A surface that mixes charged side chains, flat rings and exposed backbone poses a chemical problem: a binder has to cover the nonpolar parts while finding partners for any polar groups it shields from water. The target here, molybdopterin converting factor from Corynebacterium, presented such a site across helices, strands and loops. All structures were computed, so every effect on binding is a prediction rather than a measurement.

Target sequence: MTTQHSDPAYVYEQTGRVTGTVITDAPLESLAAQASKDTLTQAMGALVRFEGIVRDHDGGQSVATLAYEAHPSAPEELARVAAEVAASHPVRIYAAHRTGDVPIGELAFLVLVASAHRGEAFAACAEVADRVKAEVPIWKKQGLVSGETQWVGIDE

Starting design, a helical minibinder of 86 residues: SLEEKIKEQIKDFKELEKYLKKFKEKGGLSEEDFERIISILTRKDFNISNKDMEFLRKIMMKMKDPERVRIFKKVVHNKFGGNLHF

The first candidate, Lys73Ala+Phe86Leu, was a far poorer predicted binder than the start. On binder helix 4, Lys73 had hydrogen-bonded to the backbone of target Lys133, Val136 and Ile138 and lain against neighboring residues, whereas alanine reached only target Pro137. Binder loop position 86 merely grazed the target with either side chain, making the lysine the likelier cause.

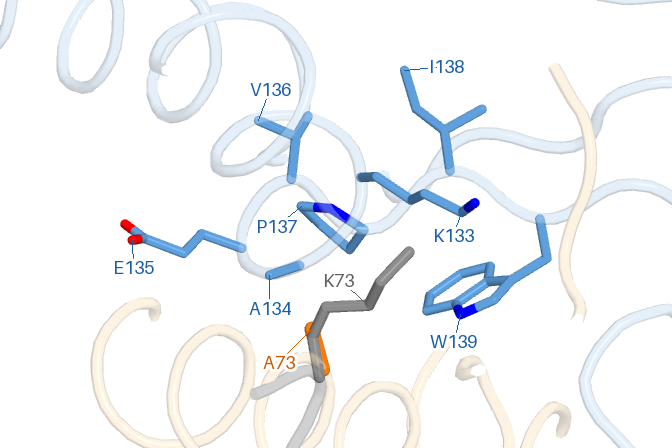
Lys73Ala is shown with the old side chain in gray, the new one in orange and target residues Lys133 through Trp139 in blue. Throughout, dashed lines are the polar contacts of just the one model drawn; the description keeps to bonds found in a majority of the models.

Met63His ranked about the same as the start and was not kept. This binder loop residue hydrogen-bonded to target His71 through its own backbone, which histidine also did, probably explaining the tolerance.

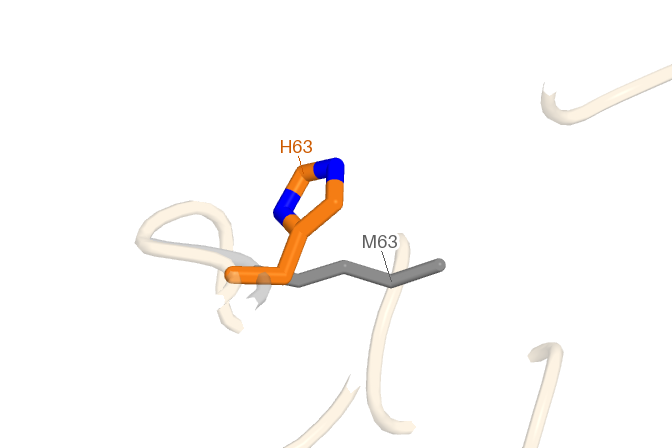
Met63His is shown with no target residue close enough to draw.

With Glu54Ile+Met61Leu, both on binder helix 3, predicted affinity was far lower. Glu54 had rested against target Trp151 and hydrogen-bonded to it, while isoleucine found no lasting partner. Binder Met61 had covered target Glu69, Ala70 and His71, but the shorter, branched leucine met target Trp139 instead. Either loss could have been responsible.

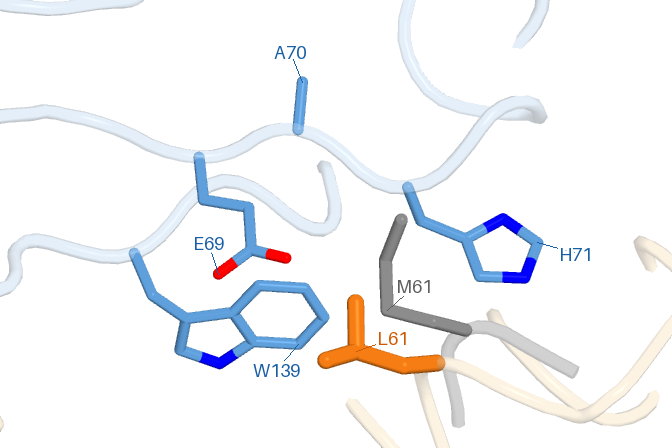
Met61Leu appears with target Glu69, Ala70, His71 and Trp139.

Arg57Asn+Met61Gly+Lys73Arg ranked far worse, and the binder could not be placed reliably on the target. The changes removed the arginine that formed a salt bridge with target Glu69, deleted the methionine side chain and replaced lysine's compact ammonium tip with a broad guanidinium group. Their separate effects could not be resolved.

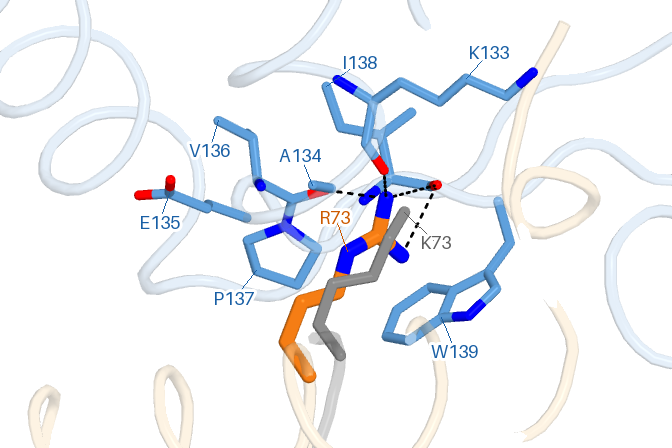
Lys73Arg is drawn with target residues Lys133 through Trp139.

Asn50Pro+Arg57His+Phe86Tyr left predicted affinity essentially unchanged, and the starting design stayed. Binder His57 replaced the salt bridge to target Glu69 with a hydrogen bond and lay against target Trp139 and Trp151, plausibly preserving much of arginine's role. Tyrosine at binder position 86 reached target Phe50, Phe109 and Lys133, while the proline gave up only a faint contact with target Gln150.

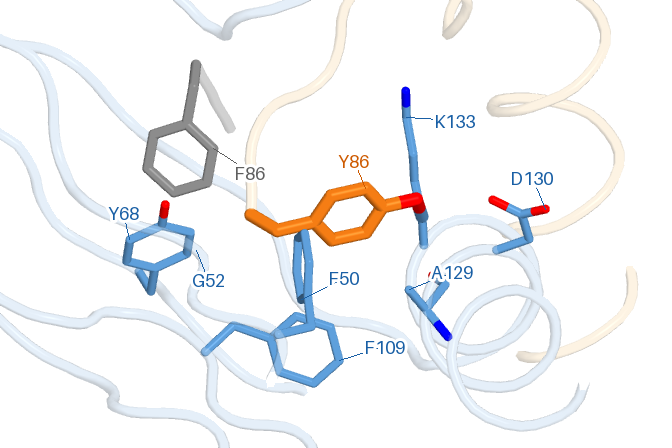
Phe86Tyr is shown with target residues including Phe50, Phe109 and Lys133, the old binder overlaid on the new pose.

Lys73Ala alone gave a far poorer predicted binder. The hydrogen bonds to the target backbone vanished, alanine touched only target Pro137, and the binder shifted. This isolated the lysine's importance: its long chain probably delivered a positive charge to carbonyl oxygens exposed at the end of a target helix, something a methyl group cannot do.

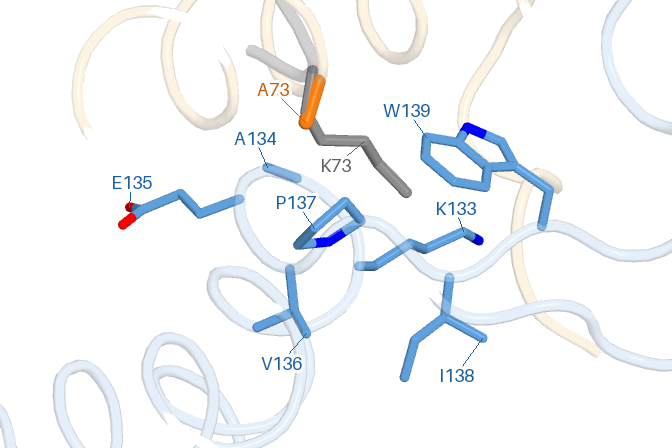
Lys73Ala appears beside the target stretch from Lys133 to Trp139.

Arg70Leu, on binder helix 4, ranked level with the start and was not adopted. Arginine had formed a salt bridge with target Glu77 but also sat against the like-charged target Arg80, whereas leucine touched target Glu135. Losing an attraction and a repulsion together may have canceled out.

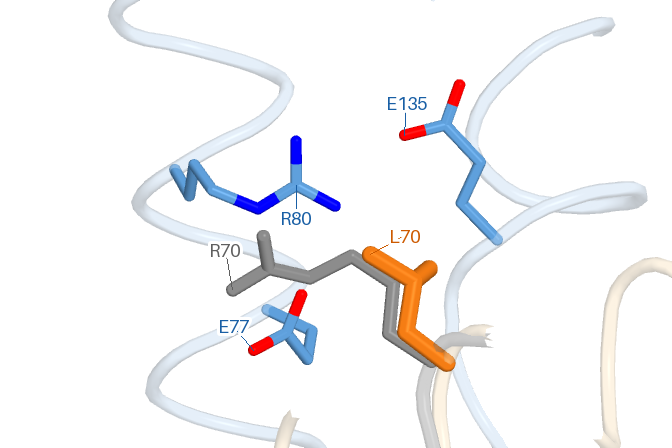
Arg70Leu is drawn with target Glu77, Arg80 and Glu135.

Phe23Lys+Asn83Tyr was a better predicted binder and became the best design so far. Position 23, on binder helix 1, had no lasting target contact before or after, and position 83, on helix 4, only brushed target Val152, losing a faint contact with target Glu156. Elsewhere, binder Phe72 replaced binder Met60 against target Trp139. These contacts did not clearly explain the gain.

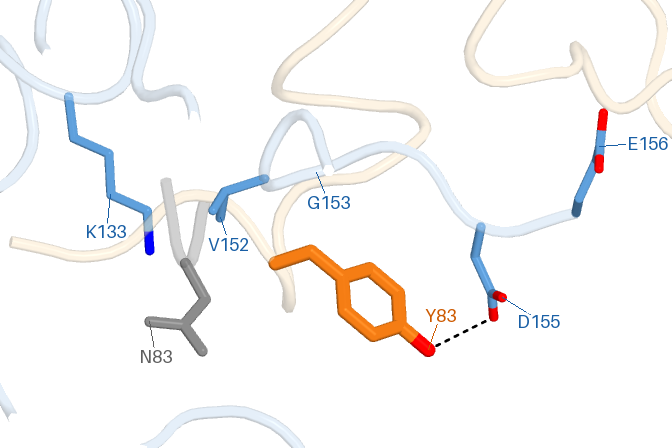
Asn83Tyr is shown with target Lys133, Val152, Gly153, Asp155 and Glu156.

On that new background, Val69Leu+His77Arg+Phe80Asn ranked far worse. Along binder helix 4, leucine kept valine's contacts with target His71 and Pro137, arginine held target Ala134 but lost Lys133, and asparagine dropped light contacts with target Gly153 and Ile154. Binder Lys73 also lost its hydrogen bond to target Ile138, suggesting that the combination disturbed the seating of this helix.

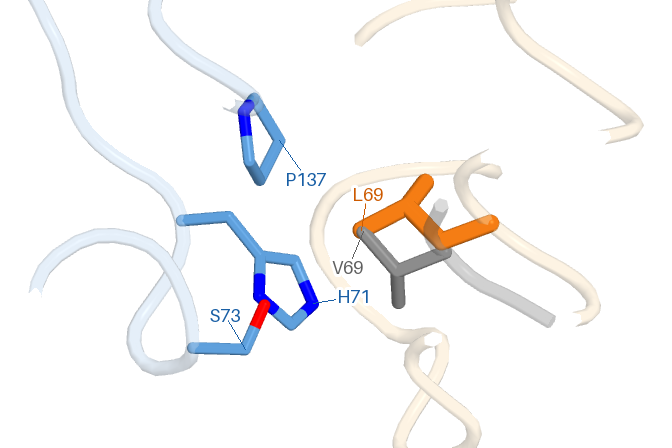
Val69Leu appears with target His71, Ser73 and Pro137.

Predicted affinity was lower for Glu54Tyr+Phe86Asp. Tyrosine still lay against target Trp151 but lacked glutamate's hydrogen bond. Binder Phe86 had by now settled on target Phe109, whereas aspartate only grazed target Lys133. The cost could have come from the lost polar bond, the lost aromatic contact or both.

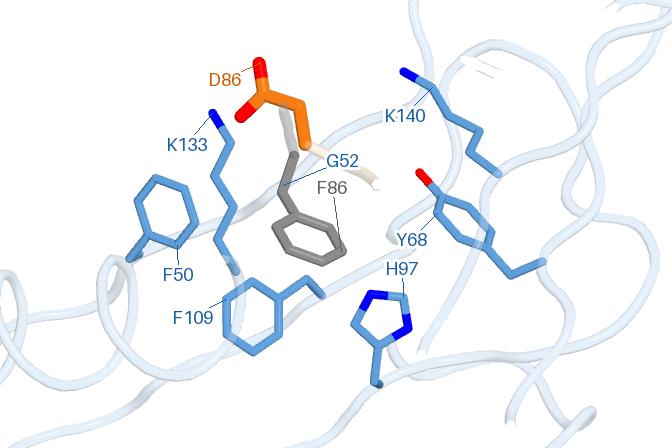
Phe86Asp is drawn with target residues including Phe50, Tyr68, Phe109 and Lys133.

Phe86Thr made no appreciable difference to the ranking and was not kept. The contact with target Phe109 gave way to a backbone hydrogen bond with target Tyr68, so an aromatic ring at the binder's C terminus appeared dispensable.

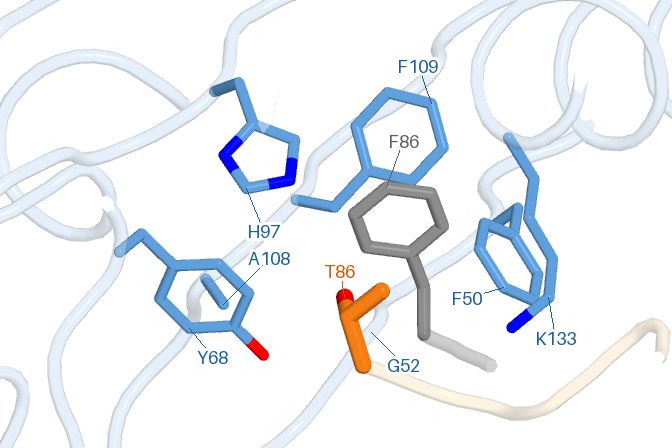
Phe86Thr is shown with target residues including Tyr68, Phe109 and Lys133.

The candidate Lys73Ala+His77Arg had far lower predicted affinity than the best design so far. Binder Arg77 retained histidine's contacts with target Lys133 and Ala134, but alanine lost the bonds to the backbone of target Val136 and Ile138 and scarcely reached Pro137. A positive charge one helical turn away apparently could not stand in for the lysine.

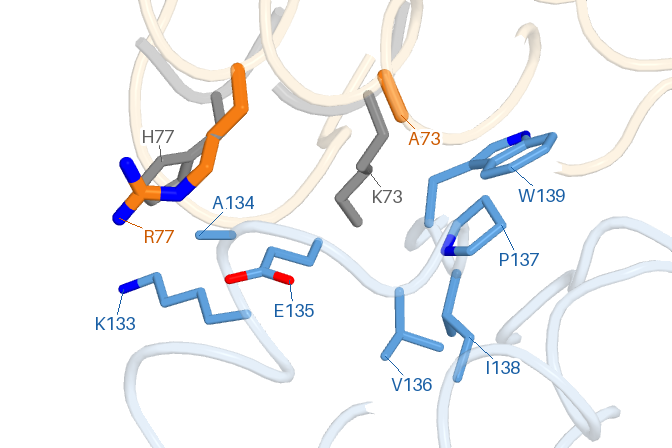
Lys73Ala+His77Arg appears with target residues Lys133 through Trp139.

Asn50Ser+Met61Thr ranked far worse and yielded no trustworthy model of the complex. Binder Asn50 had touched target Ile154, and binder Met61 had spanned target Glu69 and His71. Threonine is short, branched and less suited to a helix, so losing methionine was a plausible cause, although the serine could have contributed.

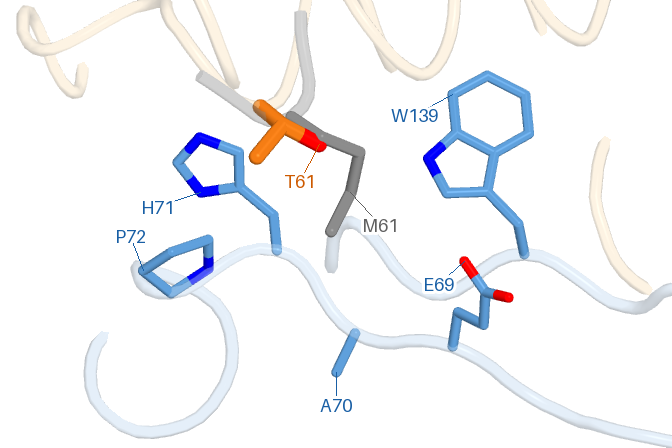
Met61Thr is drawn with target Glu69, Ala70, His71, Pro72 and Trp139.

Glu8Lys gave higher predicted affinity and was carried forward. Neither side chain at this position on binder helix 1 made lasting contact with the target. Elsewhere, binder Met60 displaced binder Phe72 on target Trp139, while binder Pro66 and Arg70 gained packing against target Ser73 and Glu77, respectively. The charge reversal presumably acted indirectly, in a way the contacts did not reveal.

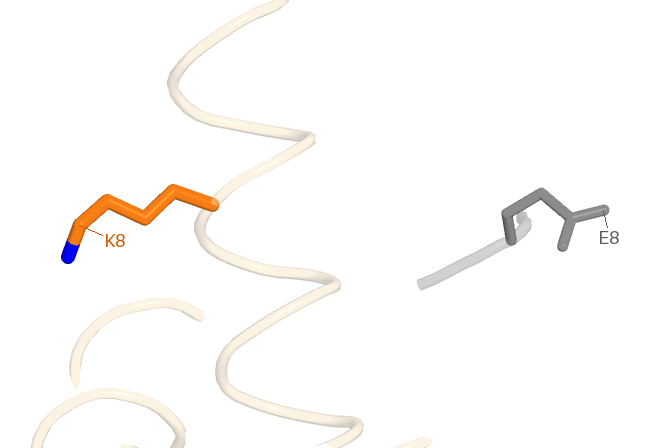
Glu8Lys is shown with the old binder overlaid on the new pose and no target residue near enough to draw.

Lys24Leu was a comparable predicted binder and was set aside. This helix 1 position also had no stable target contact in either form. The binder shifted and its Phe86 left target Phe109, again suggesting that this terminal contact mattered little.

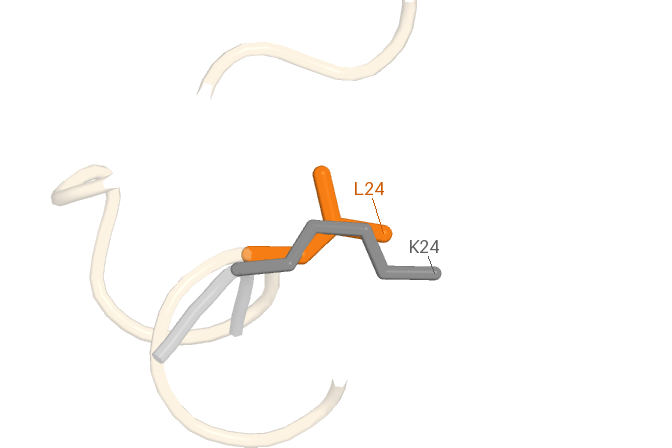
Lys24Leu appears with no target residue within drawing distance.

Lys51Glu+Met60Asn+Arg68Met ranked better and became the best design so far. On binder helix 3, Met60 had touched target Trp139 and made a backbone hydrogen bond to target His71, whereas asparagine both touched Trp139 and hydrogen-bonded to it. Binder positions 51 and 68 had no persistent target partners. The new bond was an attractive explanation, but the binder also shifted and none of these changes was tested alone.

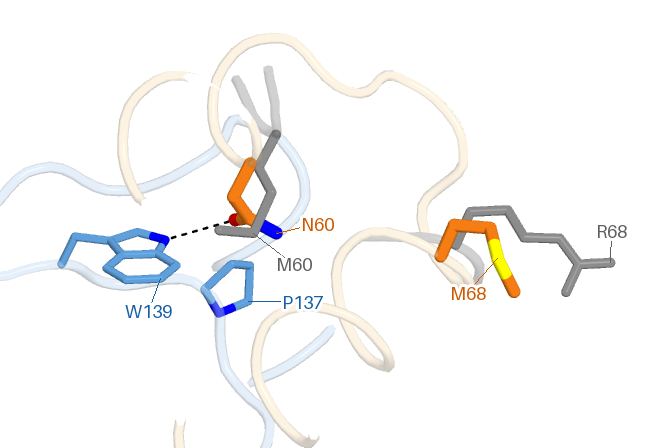
Met60Asn+Arg68Met is drawn with target Pro137 and Trp139.

For Ile48Val+Leu56Lys+Arg70Leu, predicted affinity was far lower and the binder's placement was uncertain. Binder loop residue Ile48 had lacked a stable target contact, and Leu56 on binder helix 3 had only skimmed target Trp139. Arg70Leu removed the salt bridge to target Glu77 but had been tolerated alone in the starting design. Suspicion therefore fell on the new charge at position 56, or on the combination in this altered background.

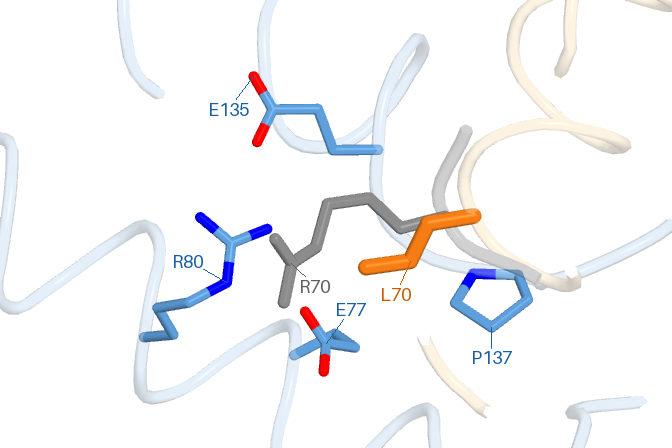
Arg70Leu is shown with target Glu77, Arg80, Glu135 and Pro137.

Asn47Ser+Leu84Ser ranked about equal to the best design so far and was not retained. Binder loop position 47 remained without a steady partner, and serine on helix 4 brushed target Lys140, Ile154 and Asp155 where leucine had made no lasting contact. Binder Glu54 moved from target Gln142 to Trp151 as the complex shifted, with no evident benefit.

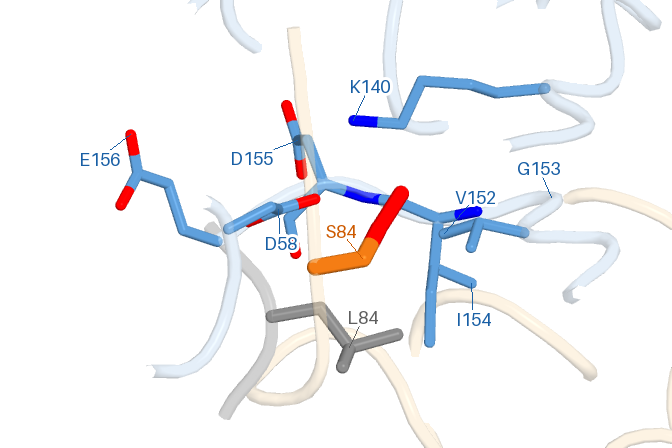
Leu84Ser appears with target residues including Lys140, Ile154 and Asp155.

The best design overall carried Glu8Lys+Phe23Lys+Lys51Glu+Met60Asn+Arg68Met+Asn83Tyr. It was a far better predicted binder than the start, and its interface was modeled with confidence.

Final sequence: SLEEKIKKQIKDFKELEKYLKKKKEKGGLSEEDFERIISILTRKDFNISNEDMEFLRKINMKMKDPEMVRIFKKVVHNKFGGYLHF

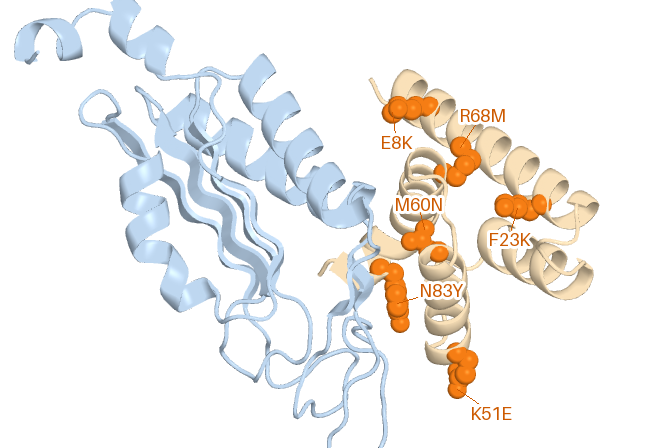
The whole final complex is shown with the target in pale blue, the binder in pale orange and the side chains that differ from the start as orange spheres.

The predictions favored an interface carried by binder helices 3 and 4. The clearest requirement was lysine at binder position 73, donating hydrogen bonds to the backbone of target Lys133 and Val136 while lying against Pro137 and Trp139. Around it, the best design kept a compact valine at 69 against target His71 and Pro137, and histidine at 77 against target Lys133 and Ala134. On helix 3, the favored set was a long, flexible methionine at 61 over target Glu69 to His71, a polar partner for target Glu69 at 57, glutamate at 54 and asparagine at 60. That asparagine joined binder Met53, Phe72 and Val76 around target Trp139. Apart from the lysine, these preferences rested on combined changes or on modeled contacts alone.

Binder positions 24, 63, 70 and 86 each tolerated a single change, and lysine at position 8 helped from outside the interface. The predictions argued most firmly against truncating binder Lys73. More tentatively, they argued against shortening or branching binder position 61, enlarging positions 69 and 77 together, and putting a charge in place of binder Leu56.